# Mutating a minibinder against RlpA

The target is the probable endolytic peptidoglycan transglycosylase RlpA from Desulfoplanes formicivorans.

Target sequence: MVFGSCLACAKKSIEPDPVPPYKDSYSVYGKKYHPQDEAYGYRERGLASWTGKSAQGRMTASGEPYDYRALTCAHKTLPFDTILRVTNIANDRVVLVRVNDRGPFKHGKGRIIDLSWAAAKKLDMLDQGVTRVWVEALQ

Starting binder sequence: MSERKERILEEFNRLGYRAYRDLKRLLRRAEAAGDEEAAARLREILRGFPIQFKGMTDLLEDELDAEEQ

This is the structural model for those sequences.
Amino acid sequence: MVFGSCLACAKKSIEPDPVPPYKDSYSVYGKKYHPQDEAYGYRERGLASWTGKSAQGRMTASGEPYDYRALTCAHKTLPFDTILRVTNIANDRVVLVRVNDRGPFKHGKGRIIDLSWAAAKKLDMLDQGVTRVWVEALQ
Amino acid sequence: MSERKERILEEFNRLGYRAYRDLKRLLRRAEAAGDEEAAARLREILRGFPIQFKGMTDLLEDELDAEEQ
Repeated sequence: MVFGSCLACAKKSIEPDPVPPYKDSYSVYGKKYHPQDEAYGYRERGLASWTGKSAQGRMTASGEPYDYRALTCAHKTLPFDTILRVTNIANDRVVLVRVNDRGPFKHGKGRIIDLSWAAAKKLDMLDQGVTRVWVEALQ
Repeated sequence: MSERKERILEEFNRLGYRAYRDLKRLLRRAEAAGDEEAAARLREILRGFPIQFKGMTDLLEDELDAEEQ
């Protein structure tokens, strides 16, 4: 789902405002998160989990419906539409995923990314449930 | 057991999409009427709606999982 925004166009042609005040931060389970403006140089090692097919159609934080067949992920702070290279450290398999959601928020605080079913299948991690990964932003 | 959880979450998700859609319609109405103050408030609400709804969905799922004990 793509939404065009005419807000910046309408206001910038007359008098540029400072960066519009908006709340990038959000809270879940009483913890506050501050989404990043950029993904440059992001590299992190941690645990990955995945979301099953039964969640098909759930609203993601970006407003897109979750699609188990798409190569997507949830990340707590990276910008939406960031492309990440995810490497399963156990088997060296690699997948490219697009950030379209926030999380993971559940218990298991070492989790740094939640993958779509299709992405987890490409990493050969479905039977394991959780695996150690290396995550790098490509942009 | 997990059938009950899945049905509740599916119903909750439908409510969220309905609310999101209705808010978008309200914004379009405010814009058509030239009500710039209402439109600005509605744009801010819509911008935050998906992440807030996602958080509520995750909380609901955790509560339902806890009940299965």

All structures and binding outcomes here are computed predictions, not measurements.

Design 1. The binder mutations Tyr17→Asp and Lys54→Gly are predicted to weaken binding greatly, so the starting design remains the incumbent, the best so far. Tyr17 hydrogen-bonds to the backbone of target Gly57 and rests on target Met59, while Lys54 forms a salt bridge with target Asp101 and bonds to the backbone of target Arg102. The smaller replacements keep none of this, and the binder shifts.

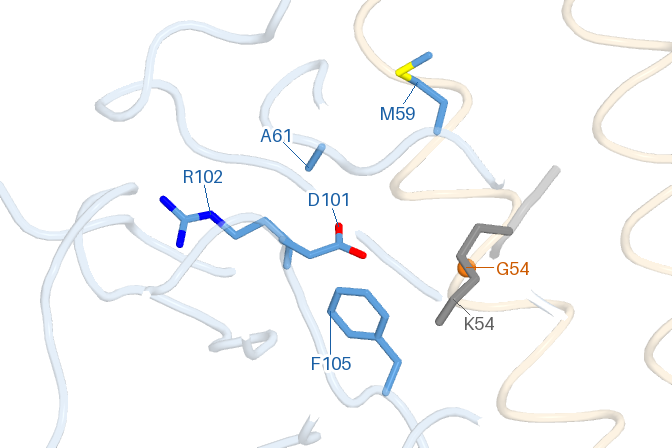
Lys54→Gly, with the old side chain gray, the new residue orange, and target residues including Asp101 and Arg102 blue. Throughout, dashed lines are the polar contacts of just the one model drawn; the discussion ignores those that don't recur across predictions.

Design 2. With Glu6→Lys and Asp62→Phe, predicted binding is essentially unchanged, and the incumbent stays. Binder position 6 has little contact to lose. Phe62 still lies against target Lys106 but gives up the hydrogen bond to target Tyr29, suggesting that this bond is dispensable or its loss is offset.

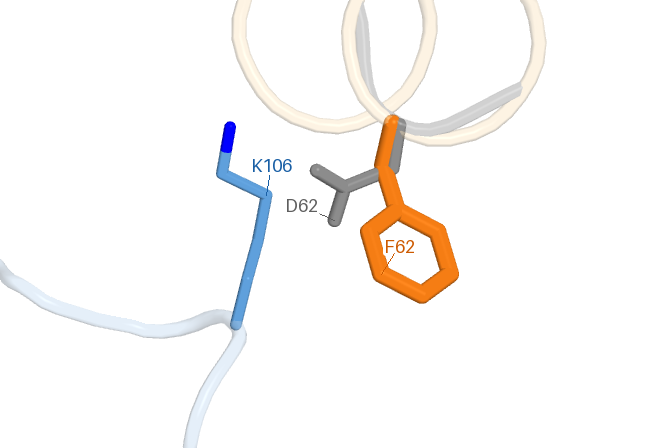
Asp62→Phe beside target Lys106, with the old binder overlaid on the new pose.

Design 3. Combining Asn13→Tyr, Tyr17→Phe, Lys24→Arg and Lys54→Met is expected to give a much weaker binder. It cannot be placed reliably on the target, so its contacts are unknown. Plausibly it misses the polar groups of Asn13, Tyr17 and Lys54, which all bond to the target's backbone in the incumbent.

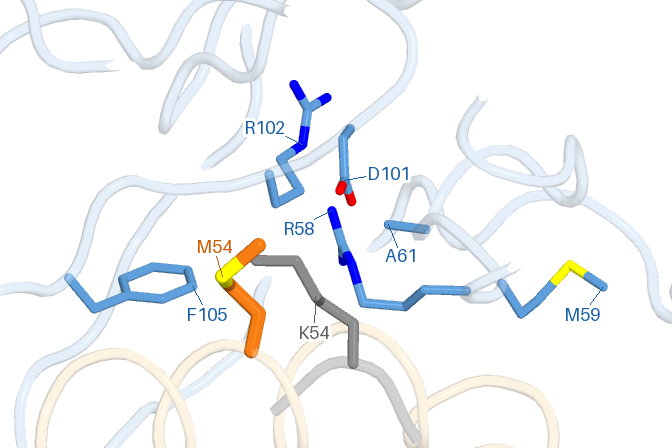
Lys54→Met, shown with target Ala61, Asp101 and Arg102.

Design 4. Leu9→Met, Tyr17→Gly, Lys54→Tyr and Leu59→Met are predicted to diminish binding. Tyr54 touches a broader patch and hydrogen-bonds to target Asp114, while Met59 stays on target Tyr29. However, the salt bridge to target Asp101 disappears, Gly17 loses contact, and the binder moves, breaking Asn13's bonds to the target backbone. Extra packing apparently cannot cover these losses.

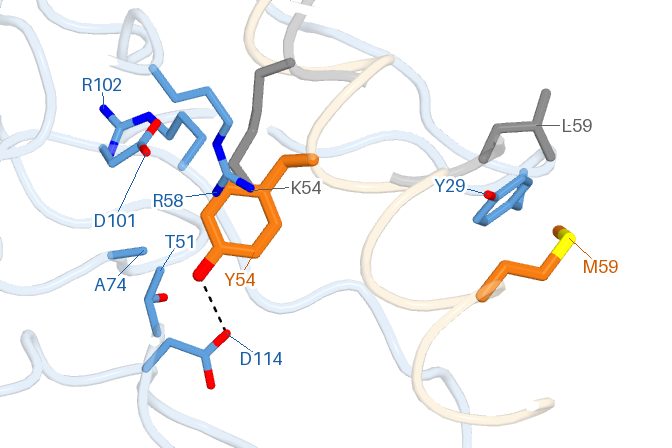
Lys54→Tyr and Leu59→Met, with target Tyr29, Asp101 and Asp114.

Design 5. After Arg47→Met, Phe53→Val, Lys54→Asp and Leu59→Ile, predicted binding is far weaker. No dependable structure emerges, but Asp54 would put a negative charge near target Asp101, where lysine supplies a positive one. Val53 would also offer target Met59 less surface than phenylalanine does.

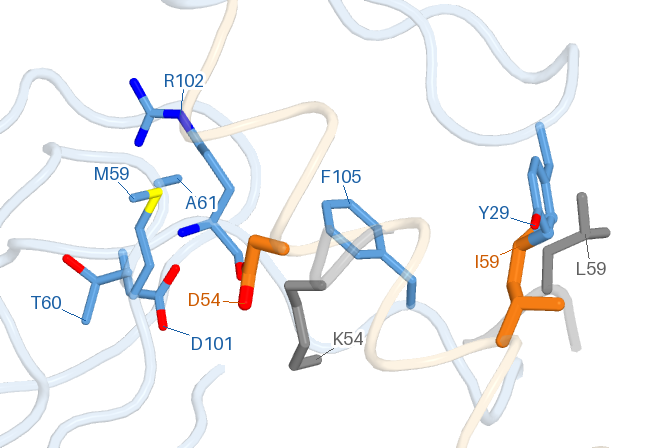
Lys54→Asp and Leu59→Ile, with target Tyr29, Asp101 and Arg102.

Design 6. Tyr20→Arg and Ile51→His are predicted to strengthen binding, and both are carried forward in a new incumbent. On the first helix, position 20 trades packing against target Met59 for a hydrogen bond to the backbone of target Gly63, a task suited to arginine's long reach. On the second, His51 keeps contact with target Ala61 and Arg102 and meets target Tyr22 in place of Tyr26. Either mutation could account for the gain.

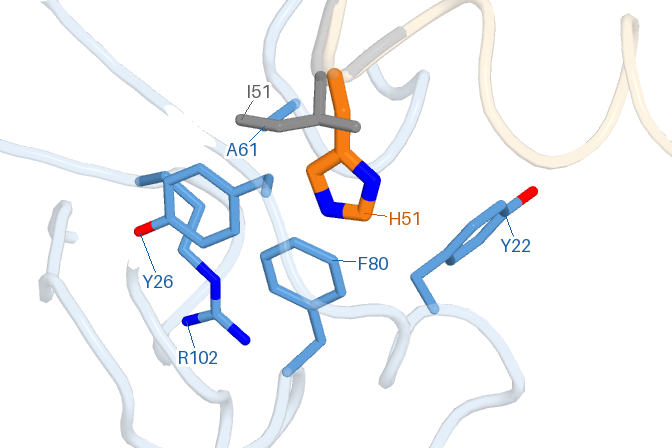
Ile51→His among target Tyr22, Tyr26, Ala61 and Arg102.

Design 7. Tyr17→Val, Arg47→Asn, Pro50→Thr and His51→Asp are predicted to weaken binding sharply. The new complex is too uncertain to interpret. In the incumbent, Arg47 now pairs with target Asp24, Pro50 fits against the target stretch from Met59 to Gly63, and Tyr17 and His51 are also engaged, so several supports probably fail together.

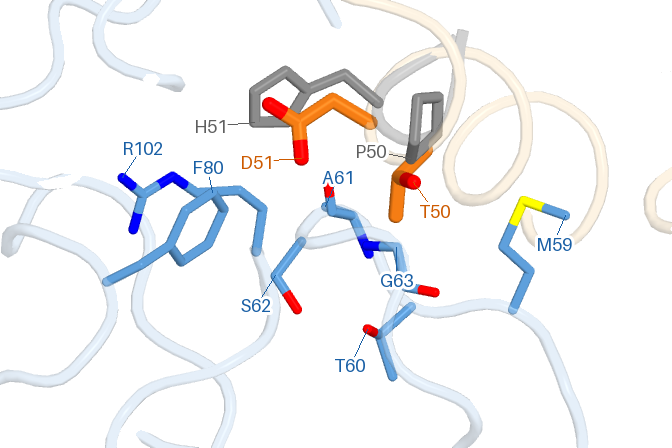
Pro50→Thr and His51→Asp, overlaid on the earlier pose, with target Met59, Ala61 and Arg102.

Design 8. Glu6→Leu and Tyr17→Trp leave predicted binding about level, and the incumbent stands. Leu6, like the glutamate, only grazes target Ser54. Trp17 preserves the bond to target Gly57 and the contact with target Met59, and its larger ring also reaches target Glu64 and Pro65. The added contact brings no evident benefit in this pairing.

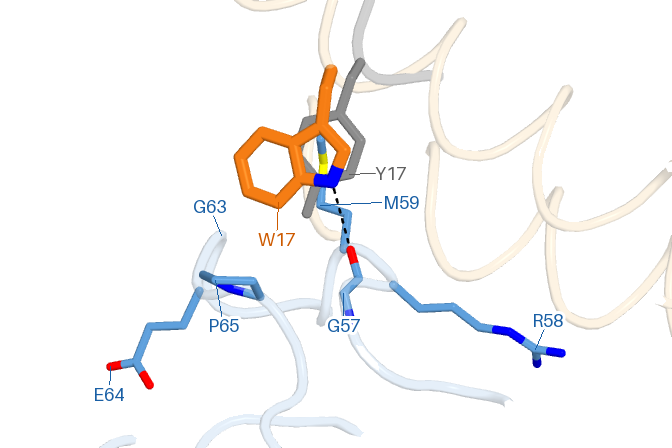
Tyr17→Trp, with target Gly57, Met59, Glu64 and Pro65.

Design 9. A design carrying Leu9→Arg and Gly16→Ala is expected to be a far weaker binder. The original residues only brush target Arg58 and Met59, respectively, and the new placement is unreliable, so contacts do not explain the drop. Repulsion between Arg9 and target Arg58 is one possibility, and crowding by the added methyl of Ala16 is another.

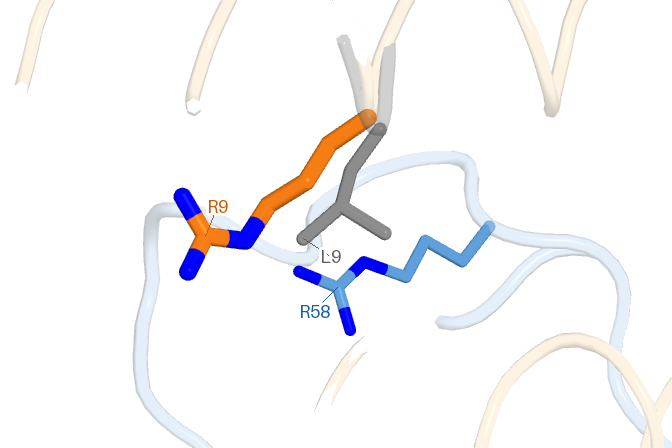
Leu9→Arg, overlaid on the earlier pose, beside target Arg58.

Design 10. Leu15→Ile, Tyr17→Trp, Gly48→Lys and Gly55→Leu are predicted to boost binding, and all pass into the new incumbent. Where the glycines make no lasting contact, Lys48 lies against target Tyr22 and Leu55 meets the hydrophobic target residues Val28 and Phe105. Trp17 again extends to target Glu64 and Pro65, while Ile15 stays off the interface. Since Trp17 brings no clear gain in design 8, the glycine replacements, which may also steady the helix, are likelier contributors, though neither is tested alone.

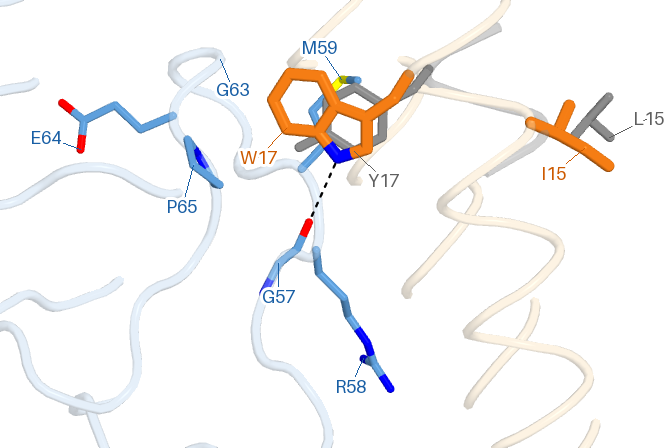
Tyr17→Trp and Leu15→Ile, with target Gly57, Met59, Glu64 and Pro65.

Design 11. With Leu9→Trp, Lys48→Tyr, His51→Met and Lys54→Arg, predicted binding is much weaker. Arg54 retains the salt bridge to target Asp101, yet the binder shifts. Position 51 loses target Tyr22 and its backbone hydrogen bond with target Ala61, Arg47 parts from target Asp24, and Leu55 leaves target Val28. Conserving the charge at position 54 does not seem enough to protect the surrounding fit.

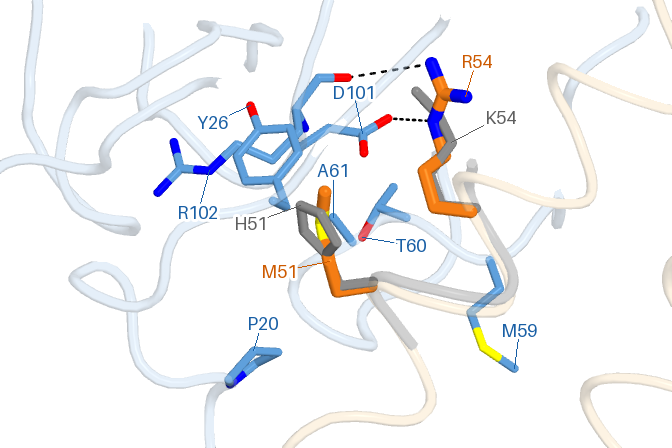
Lys54→Arg and His51→Met, with target Tyr26, Ala61, Asp101 and Arg102.

Design 12. Leu9→Arg, Arg47→Leu, Lys48→Arg and Phe53→Tyr are predicted to diminish binding greatly. Arg48 takes over the salt bridge to target Asp24 but leaves target Tyr22, Tyr53 stays on target Met59, and Leu55 loses target Val28. Arg9 sits close to target Arg58, supporting the repulsion suspected in design 9 without proving it.

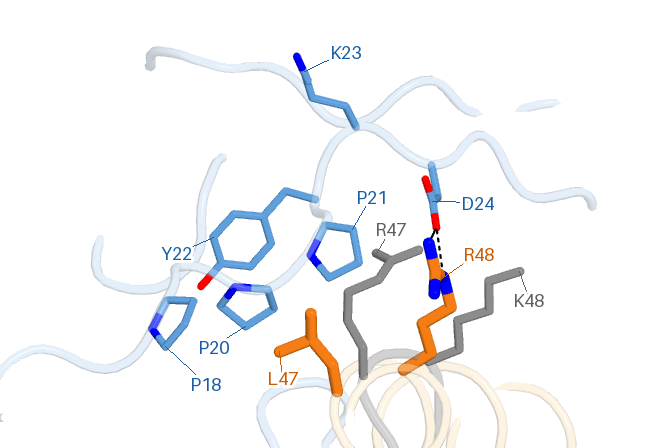
Arg47→Leu and Lys48→Arg, with target Pro20, Tyr22 and Asp24.

Design 13. Arg20→Trp, Arg47→His, Phe49→Val and His51→Asn yield what is expected to be a weaker binder. Trp20 and Asn51 lack their predecessors' hydrogen bonds to target Gly63 and Ala61, and the short Val49 no longer reaches target Met59. His47 swaps the salt bridge for a bond to the backbone of target Pro21, which appears insufficient compensation.

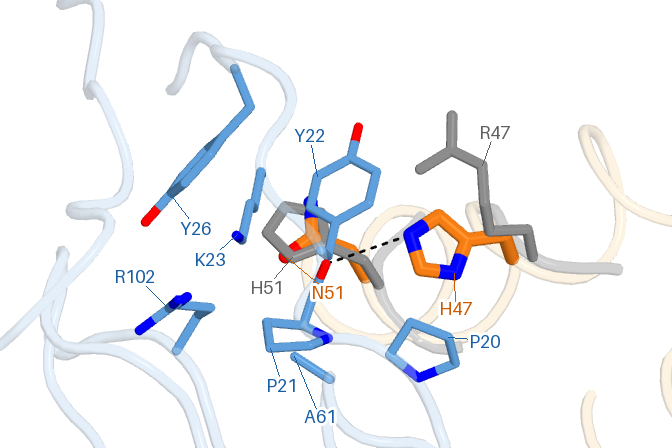
His51→Asn and Arg47→His, with target Pro21, Tyr22 and Ala61.

Design 14. Pro50→Val and His51→Trp are predicted to weaken binding. Trp51 spreads onto target Val28 and Phe105 but loses the backbone bond with target Ala61, and Val50 leaves target Ala61 and Gly63. Meanwhile, Leu55 loses target Phe105 and Phe49 loses target Met59. The bulky ring may be gaining contact at its neighbors' expense.

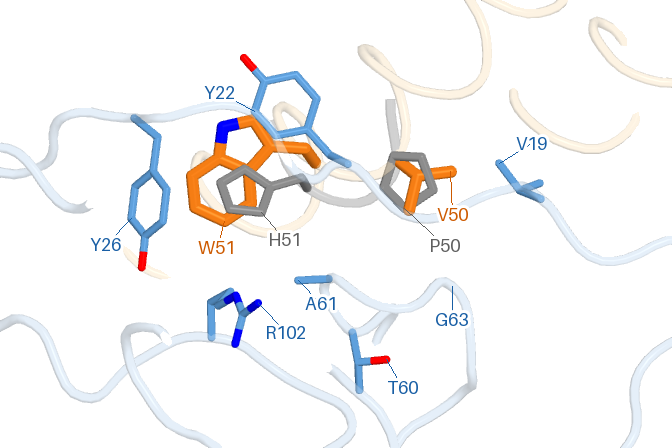
His51→Trp and Pro50→Val, with target Tyr22, Val28, Ala61 and Gly63.

Design 15. Under Lys48→His, Phe49→Met, Glu61→Trp and Asp65→Glu, predicted binding is far weaker. His48 and Met49 keep their packing partners, so the likelier cause lies toward the end of the second helix. There, position 61 loses its salt bridge to target Arg58, and positions 62 and 65 lose theirs to target Lys106, even though Glu65 remains acidic.

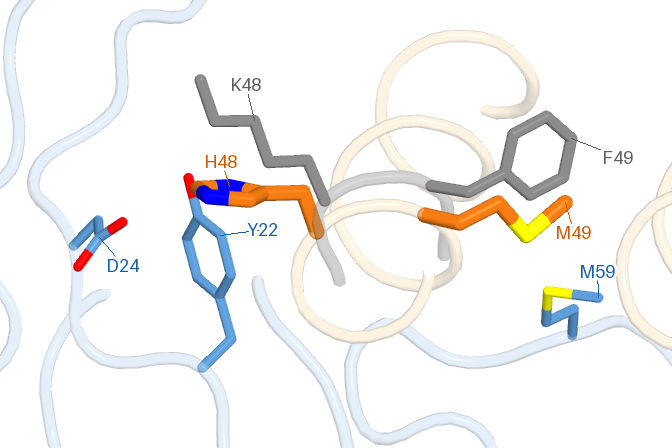
Lys48→His and Phe49→Met, with target Tyr22, Asp24 and Met59.

Design 16. Arg47→Asn, Phe49→Tyr, Pro50→Val and Leu55→Ile are predicted to diminish binding. Ile55 maintains the hydrophobic contacts, but Asn47 exchanges the salt bridge for bonds to the backbone of target Pro20 and Pro21. As in design 14, which shares Val50, position 49 leaves target Met59 and position 51 loses its bond with target Ala61, hinting that proline helps seat this segment.

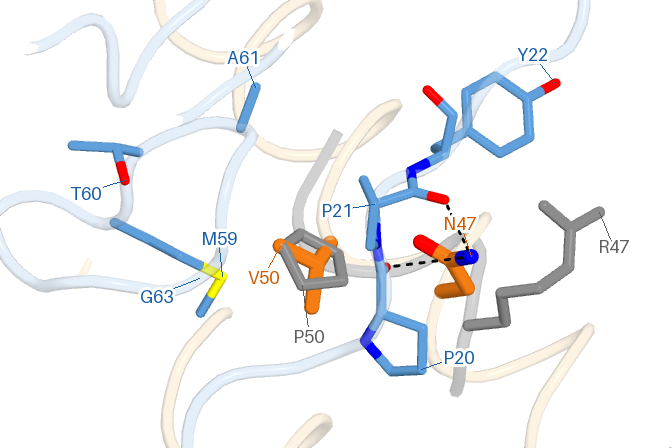
Pro50→Val and Arg47→Asn, with target Pro20, Pro21, Met59 and Ala61.

Design 17. With Arg20→Glu and Arg47→Pro, the design is expected to be a weaker binder. Glu20 still touches target Met59, but its carboxylate cannot donate a hydrogen bond to target Gly63. Pro47 loses contact and may strain the helix, although Lys48 picks up the salt bridge to target Asp24.

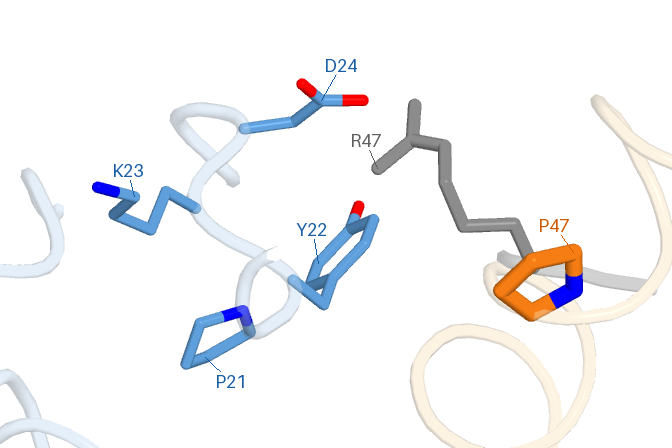
Arg47→Pro, with target Pro21, Tyr22 and Asp24.

The best overall is design 10, with much stronger predicted binding than the start and a confidently modelled interface. It carries Leu15→Ile, Tyr17→Trp, Tyr20→Arg, Gly48→Lys, Ile51→His and Gly55→Leu.

Final binder sequence: MSERKERILEEFNRIGWRARRDLKRLLRRAEAAGDEEAAARLREILRKFPHQFKLMTDLLEDELDAEEQ

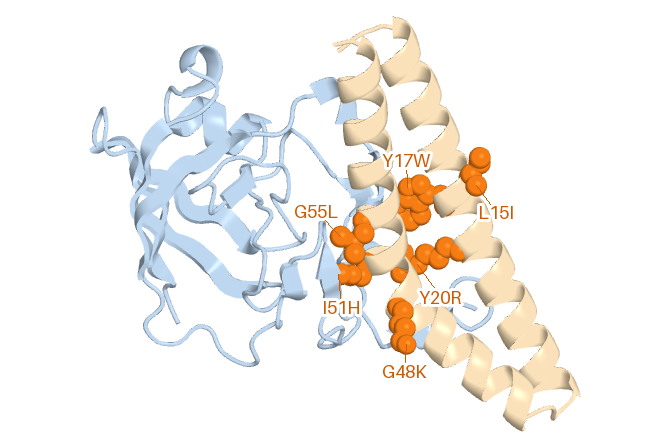
The final complex, with the target pale blue, the binder pale orange and the mutated side chains as orange spheres.

Because the mutations come in groups, preferences at single positions are inferences. The predictions favor a binder that surrounds target Met59 with rings, here Trp17, Phe49, Pro50 and Phe53, while hydrogen-bond donors at positions 13, 17 and 20 engage the nearby target backbone. They also favor His51 against target Ala61 and Tyr22, Lys48 along that same tyrosine, and a hydrophobic Leu55 on target Val28 and Phe105.

The favored charges complement the target's: binder Lys54 with target Asp101, binder Arg47 with target Asp24, binder Glu61 with target Arg58, and binder Asp62 and Asp65 with target Lys106. The predictions argue against replacing Lys54, Arg47 or Pro50, shrinking position 17, placing arginine at position 9, or adding bulk at the cost of salt bridges and backbone hydrogen bonds.